# Notebook: nanobody mutants against a CopY family transcriptional regulator

The target is a CopY family transcriptional regulator from SAR86 cluster bacterium, and the binder is a nanobody. The structures are computed models, and each mutant's outcome is a computed ranking, not a measured affinity. Residues are numbered sequentially along each chain as shown, not by an antibody scheme.

Target sequence: MPLSSQLSRRERQIMDIVYELGEASAKDMEAHLPNPPGYSAIRATMNKLETKGFLAHRERDLKYVYYPLIDHQVARESALQRLLKTFFEGSASQAMSTLLDLSKDSVTEKELDELNKLLENAKKEKLKK

Starting binder, the first parent sequence: QVQLQESGGGLVQAGGSLRLSCAASGSDFEDLSIGWYRQAPGKQRELVAHSTQRGKIFYADSVKGRFTISRDNAKNTVYLQMNSLKPEDTAVYYCNAIEPLNIDSTEKYWGQGTQVTVSS

Backbone model:
Amino acid sequence: MPLSSQLSRRERQIMDIVYELGEASAKDMEAHLPNPPGYSAIRATMNKLETKGFLAHRERDLKYVYYPLIDHQVARESALQRLLKTFFEGSASQAMSTLLDLSKDSVTEKELDELNKLLENAKKEKLKK
Amino acid sequence: QVQLQESGGGLVQAGGSLRLSCAASGSDFEDLSIGWYRQAPGKQRELVAHSTQRGKIFYADSVKGRFTISRDNAKNTVYLQMNSLKPEDTAVYYCNAIEPLNIDSTEKYWGQGTQVTVSS
Repeated sequence: MPLSSQLSRRERQIMDIVYELGEASAKDMEAHLPNPPGYSAIRATMNKLETKGFLAHRERDLKYVYYPLIDHQVARESALQRLLKTFFEGSASQAMSTLLDLSKDSVTEKELDELNKLLENAKKEKLKK
Repeated sequence: QVQLQESGGGLVQAGGSLRLSCAASGSDFEDLSIGWYRQAPGKQRELVAHSTQRGKIFYADSVKGRFTISRDNAKNTVYLQMNSLKPEDTAVYYCNAIEPLNIDSTEKYWGQGTQVTVSS
């Protein structure tokens, strides 16, 4: 029988930071959380995430280091899907427009060329009926 | 329902080797993050090795260098090659699969377990 697990808001914040860092101790988490609860509460929450199947730990230099059990790339895809559904009515074009506006000053000519190639390839796939 | 079937356990002398297999069915295998856990009598279940969907691999320190996890997507199977076995490796070994449903939720599946006994 499968066991379903759901992240709370605080647990989501912790998982986001773990993915940002790649792996994290409770001390790393304390340093990165906004308005952090005490160290013991962070440890308890990370242990709960481990029970839920989102994290595992290993001991390194007498402290626990936690890492995510769901692949970073899979988590990235899930995050984008939720973002599209929640704020863009599922529209990739609306999301891409917003991303380009947000990154207008930082995006390079090379990156724009790469995006153009992706769009051309996507058009070719659609025309293959 | 994902279904997990372990095999390959048994009795082996210290220094020997075993290969465990976990065959998965009932879902797209590439969506599953799969690992091996073990539980010795009187101890808590612990992670031994884990392979994420895209092949990132983690090992418990106690088995690093001796155990190797691998995936065979063509056979929908994850393997645990256990070399240089020690009596402290004696445990029931469980396959675990994690299927993400969305960013905030997962489903977890467990196999029935396979006994590994390492005699001194």

1. E107H and Y109V, both in CDR3, are swapped together, and the mutant ranks worse than the parent sequence. In the parent, binder E107 lies against the target's P2 and S4 and hydrogen-bonds to S4, while Y109 also rests on P2. H107 keeps P2 and touches the target's L3, but its bond to S4 is gone, and V109 has no lasting contact with the target. Valine is smaller than tyrosine and has no ring, so it probably cannot cover P2. The two effects cannot be separated, and the parent sequence stands.

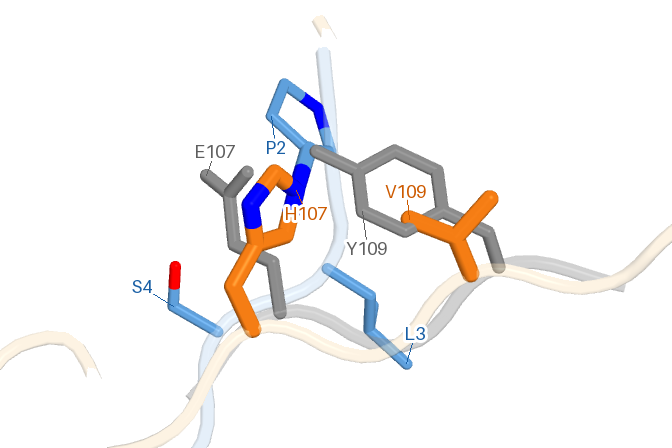
Close-up of E107H and Y109V with the target's P2, L3 and S4; the old side chains are gray, the new ones orange and the target's residues blue. In every panel, a dashed line is a polar contact in that particular model; the text counts only contacts that most of the models share.

2. S33K, in CDR1, is expected to reduce affinity greatly. The parent's S33 uses its small side chain to hydrogen-bond to the backbone of the target's L69. With lysine there, the model does not settle on a reliable arrangement, so no replacement contact can be described. A likely reason is size: lysine is much longer than serine and also brings a charge. The parent sequence is kept.

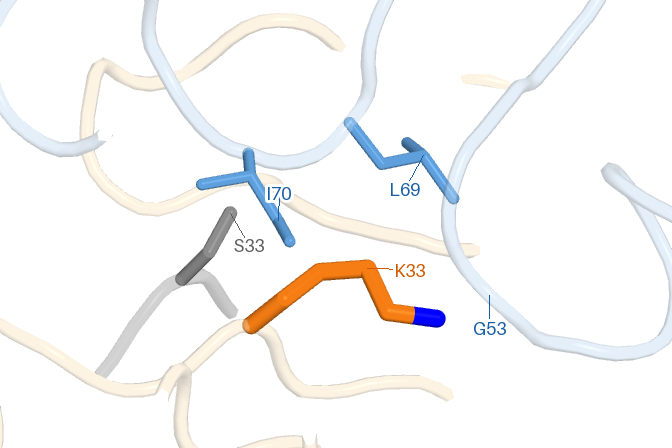
Close-up of S33K beside the target's G53, L69 and I70.

3. Q53I, in CDR2, is predicted to be beneficial. The parent's Q53 hydrogen-bonds through its side chain to the backbone of the target's D71 and lies against D71 and V74. I53 gives up that side-chain bond, but its own backbone now bonds to D71, and its side chain still covers V74. The gain plausibly comes from placing a greasy side chain, in place of a polar one, next to a greasy valine. I53 enters the parent sequence.

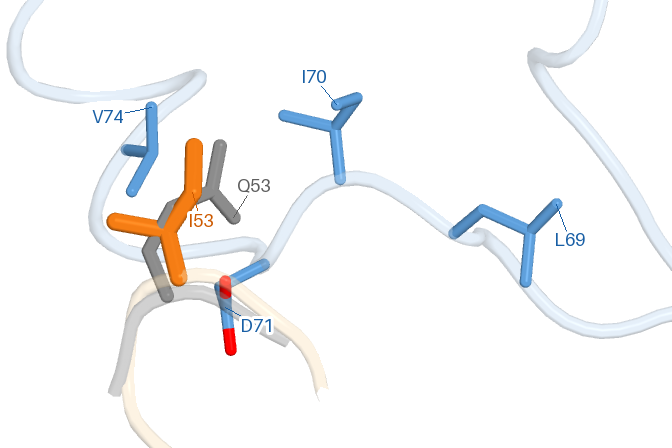
Close-up of Q53I with the target's L69, I70, D71 and V74.

4. N102D and D104E, both in CDR3, are swapped together, for a predicted loss. In the parent, N102 only grazes the target's S78 and R82. D104 pairs backbone to backbone with L7, lies against it, and forms a salt bridge with R82. D102 grazes S78 alone, while E104 keeps the L7 pairing and bridges both R12 and R82. On paper E104 has more contacts than D104, so the contacts do not explain the loss, and neither swap can be singled out. The parent sequence is unchanged.

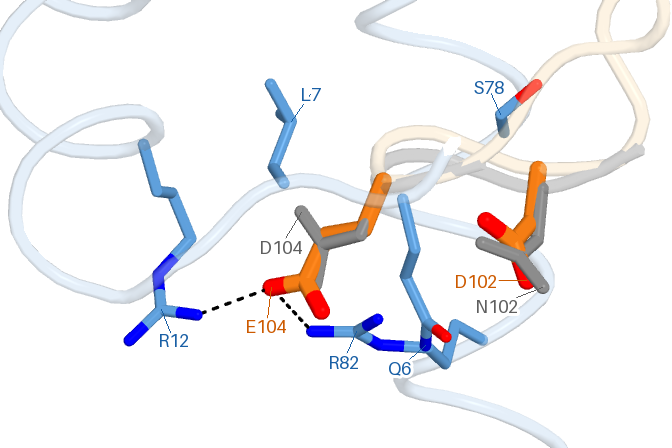
Close-up of N102D and D104E around the target's Q6, L7, R12, S78 and R82.

5. I98L, in CDR3, is predicted to be deleterious. I98 sits against the target's G53 and L69. L98 holds both and adds I70, so the contact list gives no hint of a loss. Elsewhere, binder K64 comes close to the target's R58, which has the same charge. Leucine is as greasy as isoleucine but branches at a different point, so shape may matter here more than greasiness. The parent sequence keeps I98.

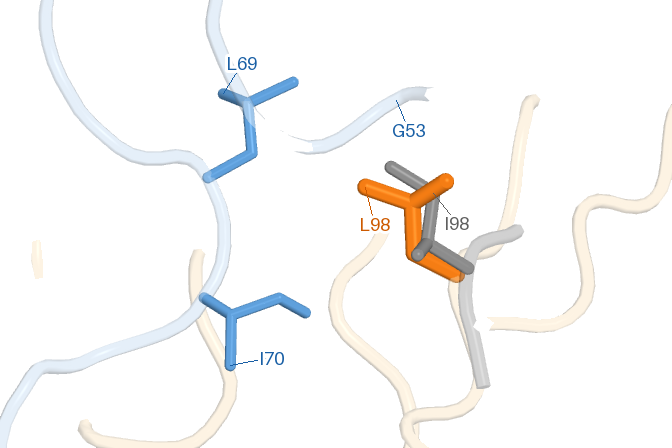
Close-up of I98L with the target's G53, L69 and I70.

6. F58Y in CDR2 is combined with D104R in CDR3, and the mutant ranks far worse. The parent's F58 lies against the target's Y67, and D104 pairs with L7 and forms a salt bridge with R82. Neither new residue is placed reliably in the model. D104R reverses the charge next to the target's R12 and R82, so repulsion is a reasonable suspect, though the pair does not show what F58Y does by itself. The parent sequence remains.

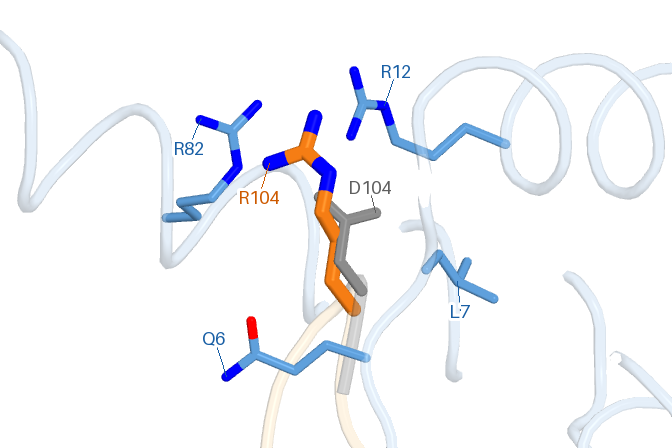
Close-up of D104R near the target's Q6, L7, R12 and R82.

7. S33L in CDR1 and S105D in CDR3 go in together, and the result is predicted to be strongly deleterious. S33 holds the backbone of the target's L69 through its side chain, and S105 rests on Q6. The model gives no dependable position for either replacement. Leucine's side chain cannot hydrogen-bond, so the link to L69 would be expected to go. What S105D contributes stays unknown, and the parent sequence is retained.

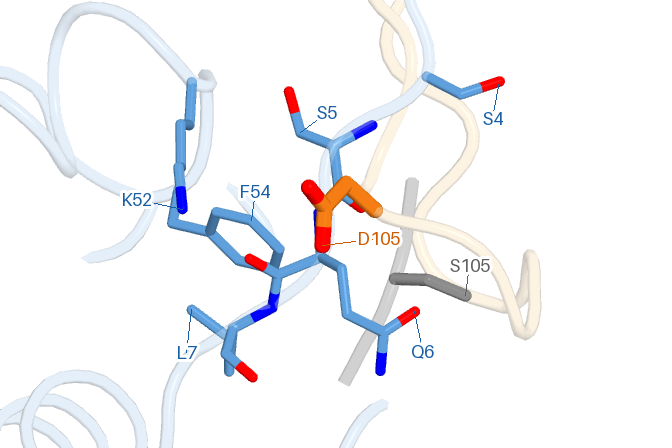
Close-up of S105D, laid onto the earlier design's pose, with the target's S4, S5, Q6, L7, K52 and F54.

8. S105T, in CDR3, is predicted to be neutral. S105 rests on the target's Q6, whereas T105 makes only loose contact with S4, S5, Q6 and F54. Nearby, binder T106 gains a side-chain hydrogen bond to the backbone of the target's K52, while binder E107 loses its bond to S4. One bond gained and one lost may roughly cancel. With no clear advantage, the swap is not adopted.

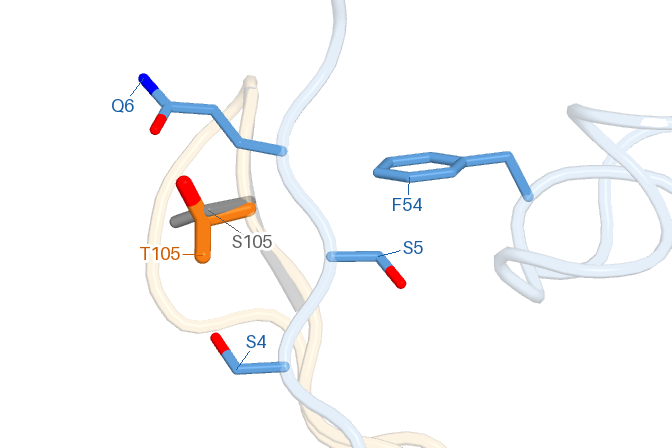
Close-up of S105T with the target's S4, S5, Q6 and F54.

9. E107D, in CDR3, is expected to enhance affinity. The parent's E107 lies against the target's P2 and S4 and hydrogen-bonds to S4. D107 keeps the contact with P2 and the bond to S4, but no longer lies against S4. The listed contacts therefore shrink a little while the ranking improves, and they do not explain the gain. One possibility is that the shorter acid reaches S4 with less side chain to hold in place. D107 joins I53 in the parent sequence.

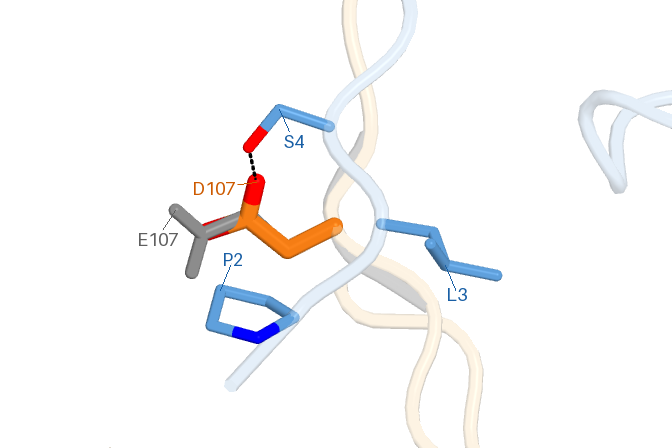
Close-up of E107D with the target's P2, L3 and S4.

10. R54K, in CDR2, ranks level with the parent sequence. R54 bonds to the target's D71 through its backbone, lies against D71 and V74, and forms a salt bridge with E77. K54 keeps the backbone bond and both neighbors and adds Q73, but the salt bridge is no longer seen. Lysine is still positively charged near the acidic D71 and E77, which may be why so little changes. The parent sequence keeps R54.

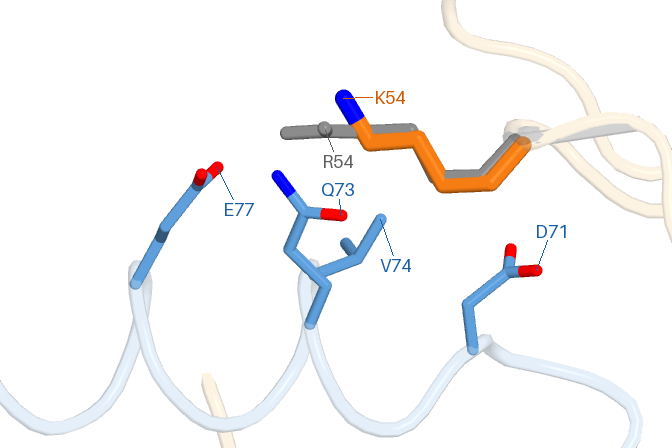
Close-up of R54K with the target's D71, Q73, V74 and E77.

11. T52Q in CDR2 and T106S in CDR3 are swapped together, and the mutant is predicted to be very harmful. T52 lies against the target's D71 and hydrogen-bonds to it. T106 pairs backbone to backbone with S5 and rests on F54. After the swaps, neither position is modelled with any certainty. Glutamine is longer than threonine and may not fit in the same space beside D71, but the harm cannot be assigned to one swap. The parent sequence holds.

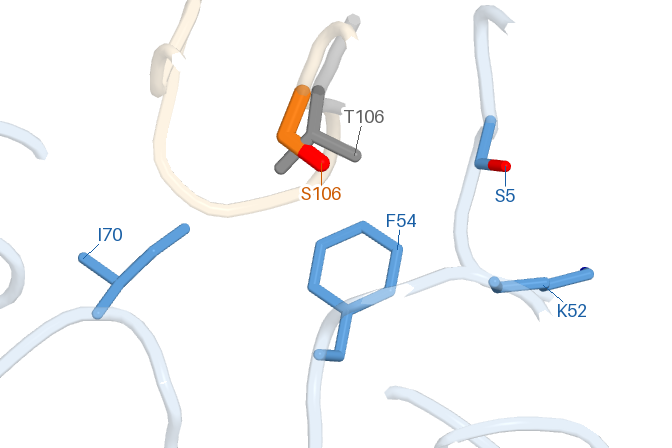
Close-up of T106S with the target's S5, K52, F54 and I70.

12. S33F in CDR1 and D104M in CDR3 make a mutant with a large predicted loss. S33 bonds to the backbone of the target's L69, while D104 pairs with L7 and forms salt bridges with both R12 and R82. The model cannot place F33 or M104 with confidence. Both swaps replace a polar side chain with a greasy one, which probably costs the L69 bond and the salt bridges. Their shares cannot be told apart, and the parent sequence stays.

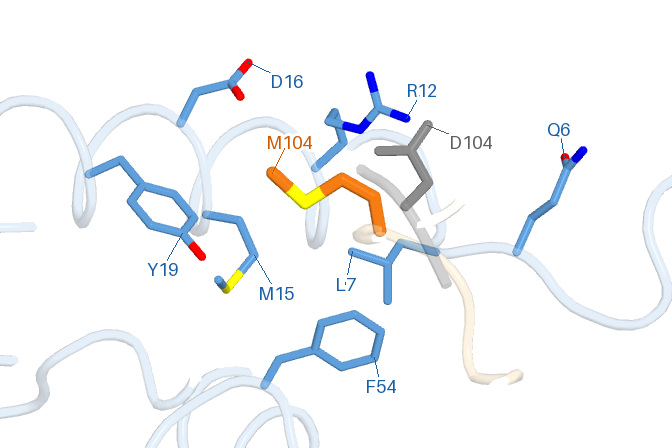
Close-up of D104M with the target's Q6, L7, R12, M15, D16, Y19 and F54.

13. I103T, in CDR3, ranks worse. The parent's I103 bonds to the target's R12 through its backbone and lies across R12, A75, S78, A79 and R82. T103 keeps only S78 and A79, and the backbone bond is gone. Threonine is smaller and more polar than isoleucine, so it likely covers this patch less well. The parent sequence keeps I103.

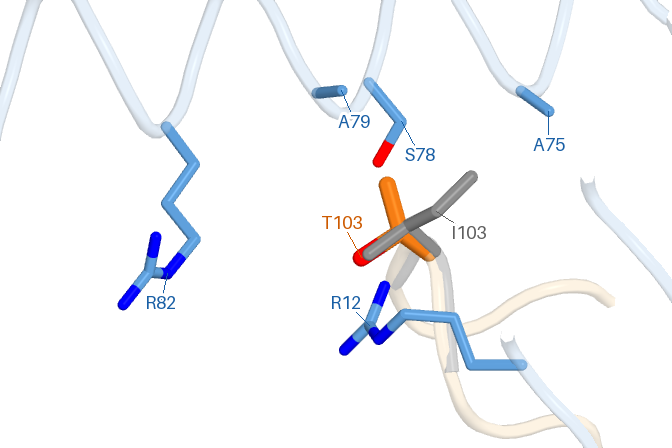
Close-up of I103T with the target's R12, A75, S78, A79 and R82.

14. D104F, in CDR3, is predicted to be highly deleterious. This time position 104 changes alone. F104 keeps the backbone pairing with the target's L7 and lies against L7, R12 and R82, yet both of D104's salt bridges, to R12 and R82, disappear. Since the other contacts largely survive, the missing negative charge is the likeliest cause. D104 remains in the parent sequence.

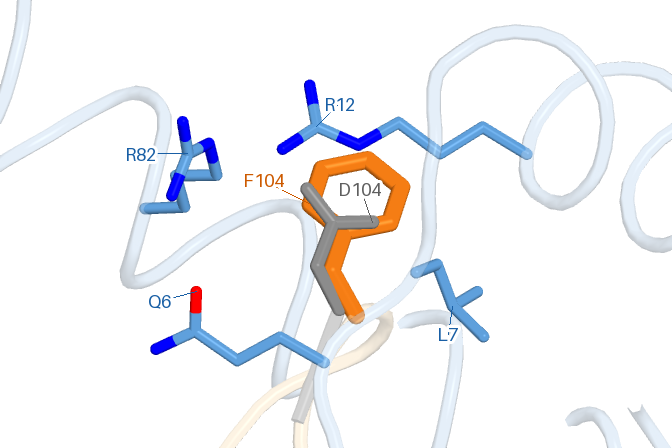
Close-up of D104F with the target's Q6, L7, R12 and R82.

15. N102E, in CDR3, is expected to reduce affinity sharply. In the parent, N102 hydrogen-bonds to the target's R82. E102 merely grazes R82, although its negative charge might have seemed a good match for arginine. Glutamate is longer than asparagine and may sit poorly here, but the contacts do not fully account for so large a drop. The parent sequence keeps N102.

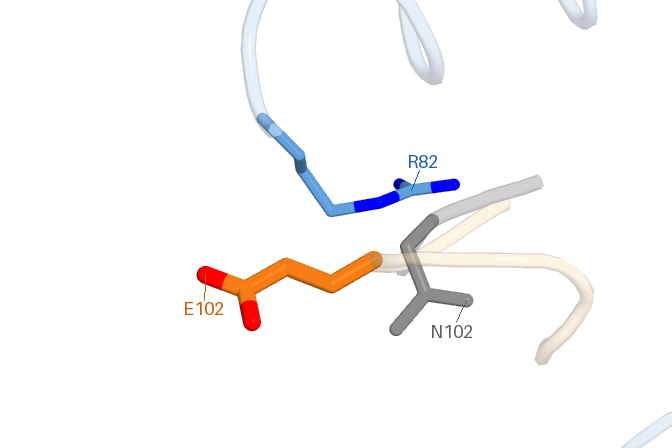
Close-up of N102E with the target's R82.

16. F58H in CDR2 and K108Q in CDR3 are swapped together, with a predicted gain. H58 stays against the target's Y67, as F58 did. Q108 keeps the backbone pairing with L3 and the side-chain bond to the backbone of T51, though it no longer lies against L3. Binder S105 also loses its contact with Q6. Histidine is still aromatic, which probably helps it hold its place beside Y67, but nothing in the contacts explains the improvement or divides it between the swaps. Both enter the parent sequence.

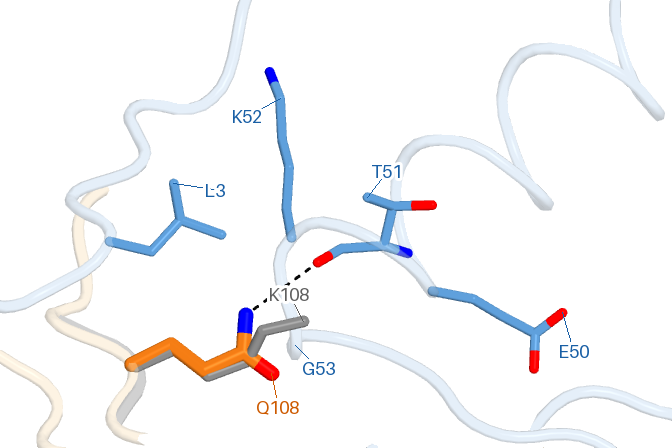
Close-up of K108Q with the target's L3, E50, T51, K52 and G53.

17. I98V and N102D, both in CDR3, are combined, and the mutant is predicted to be about neutral. I98 touches the target's G53, L69 and I70; V98 keeps G53 and I70 but loses L69. N102's hydrogen bond to R82 gives way to a loose brush of D102 against S78 and R82. Valine branches at the same point as isoleucine, which may help it stand in. The parent sequence does not change.

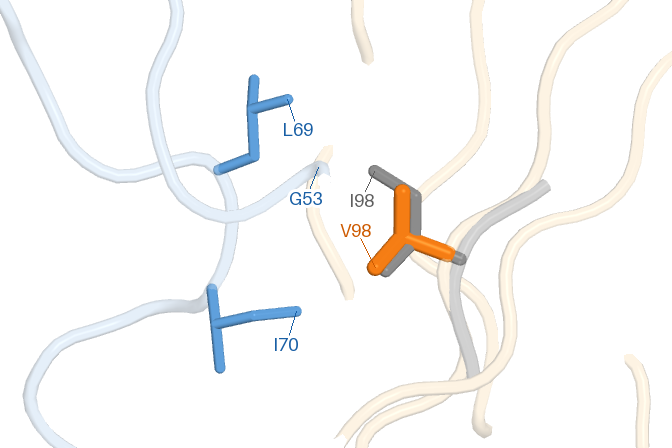
Close-up of I98V with the target's G53, L69 and I70.

18. I103P and T106L, both in CDR3, are swapped together, and the mutant is predicted to be harmless, without a gain. P103 keeps its backbone bond to the target's R12 and its contact with S78, A79 and R82, but loses A75 and the packing against R12. L106 keeps the backbone pairing with S5, gives up the side-chain bond to the backbone of K52, and touches G53 as well as F54. Binder S105 regains Q6. Leucine's larger greasy surface may offset the lost bond. The parent sequence is left as it is.

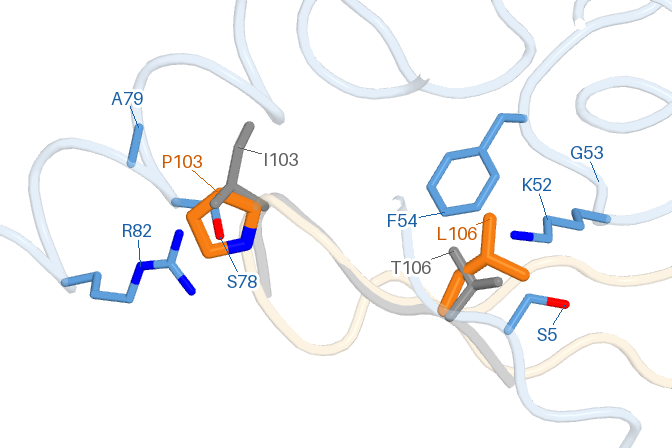
Close-up of I103P and T106L with the target's S5, K52, G53, F54, S78, A79 and R82.

The best-ranked design is therefore the parent sequence after mutant 16, which carries Q53I, F58H, E107D and K108Q. It ranks far better than the starting binder, and its interface is modelled with confidence.

Final binder: QVQLQESGGGLVQAGGSLRLSCAASGSDFEDLSIGWYRQAPGKQRELVAHSTIRGKIHYADSVKGRFTISRDNAKNTVYLQMNSLKPEDTAVYYCNAIEPLNIDSTDQYWGQGTQVTVSS

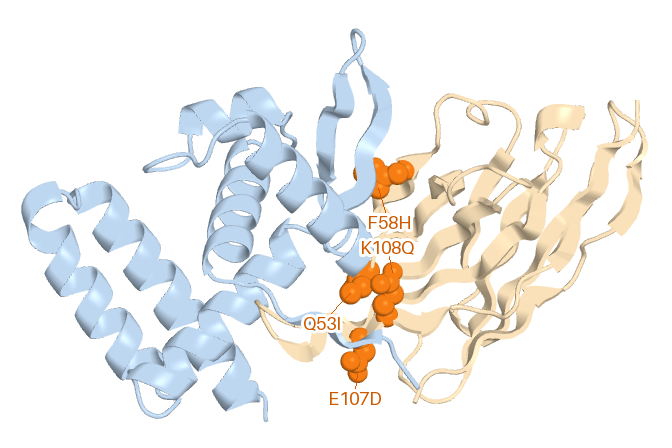
The whole final complex, with the target in pale blue, the binder in pale orange, and the side chains that differ from the start as orange spheres.

What the predictions favor is a CDR3 that runs along the target's L3, S5 and L7 through backbone pairing, with suitable side chains around it. Position 104 wants a negative charge facing the target's R12 and R82. Phenylalanine alone fails badly there, and arginine and methionine fail in pairs; glutamate, also in a pair, ranks worse despite keeping the charge. Position 103 favors isoleucine over threonine, while proline is tolerated alongside T106L. At 98, isoleucine beats leucine, and valine passes in a neutral pair. Position 102 favors asparagine: glutamate is very harmful, while aspartate appears in one neutral pair and one worse one. Position 107 prefers a short acid that can bond to S4, and 105 accepts serine or threonine.

In CDR1, position 33 wants a small serine that can reach the backbone of L69; lysine fails alone, and leucine and phenylalanine fail in pairs. In CDR2, a greasy residue at 53 suits V74, a positive charge at 54 suits D71 and E77, and an aromatic ring at 58 suits Y67. Threonine at 52 bonds to D71, and its one replacement, glutamine, belongs to a failed pair.

The swaps to avoid are a lost or reversed charge at 104, a bulky residue at 33 and glutamate at 102. The benefit of H58 and Q108 is known only for the two together.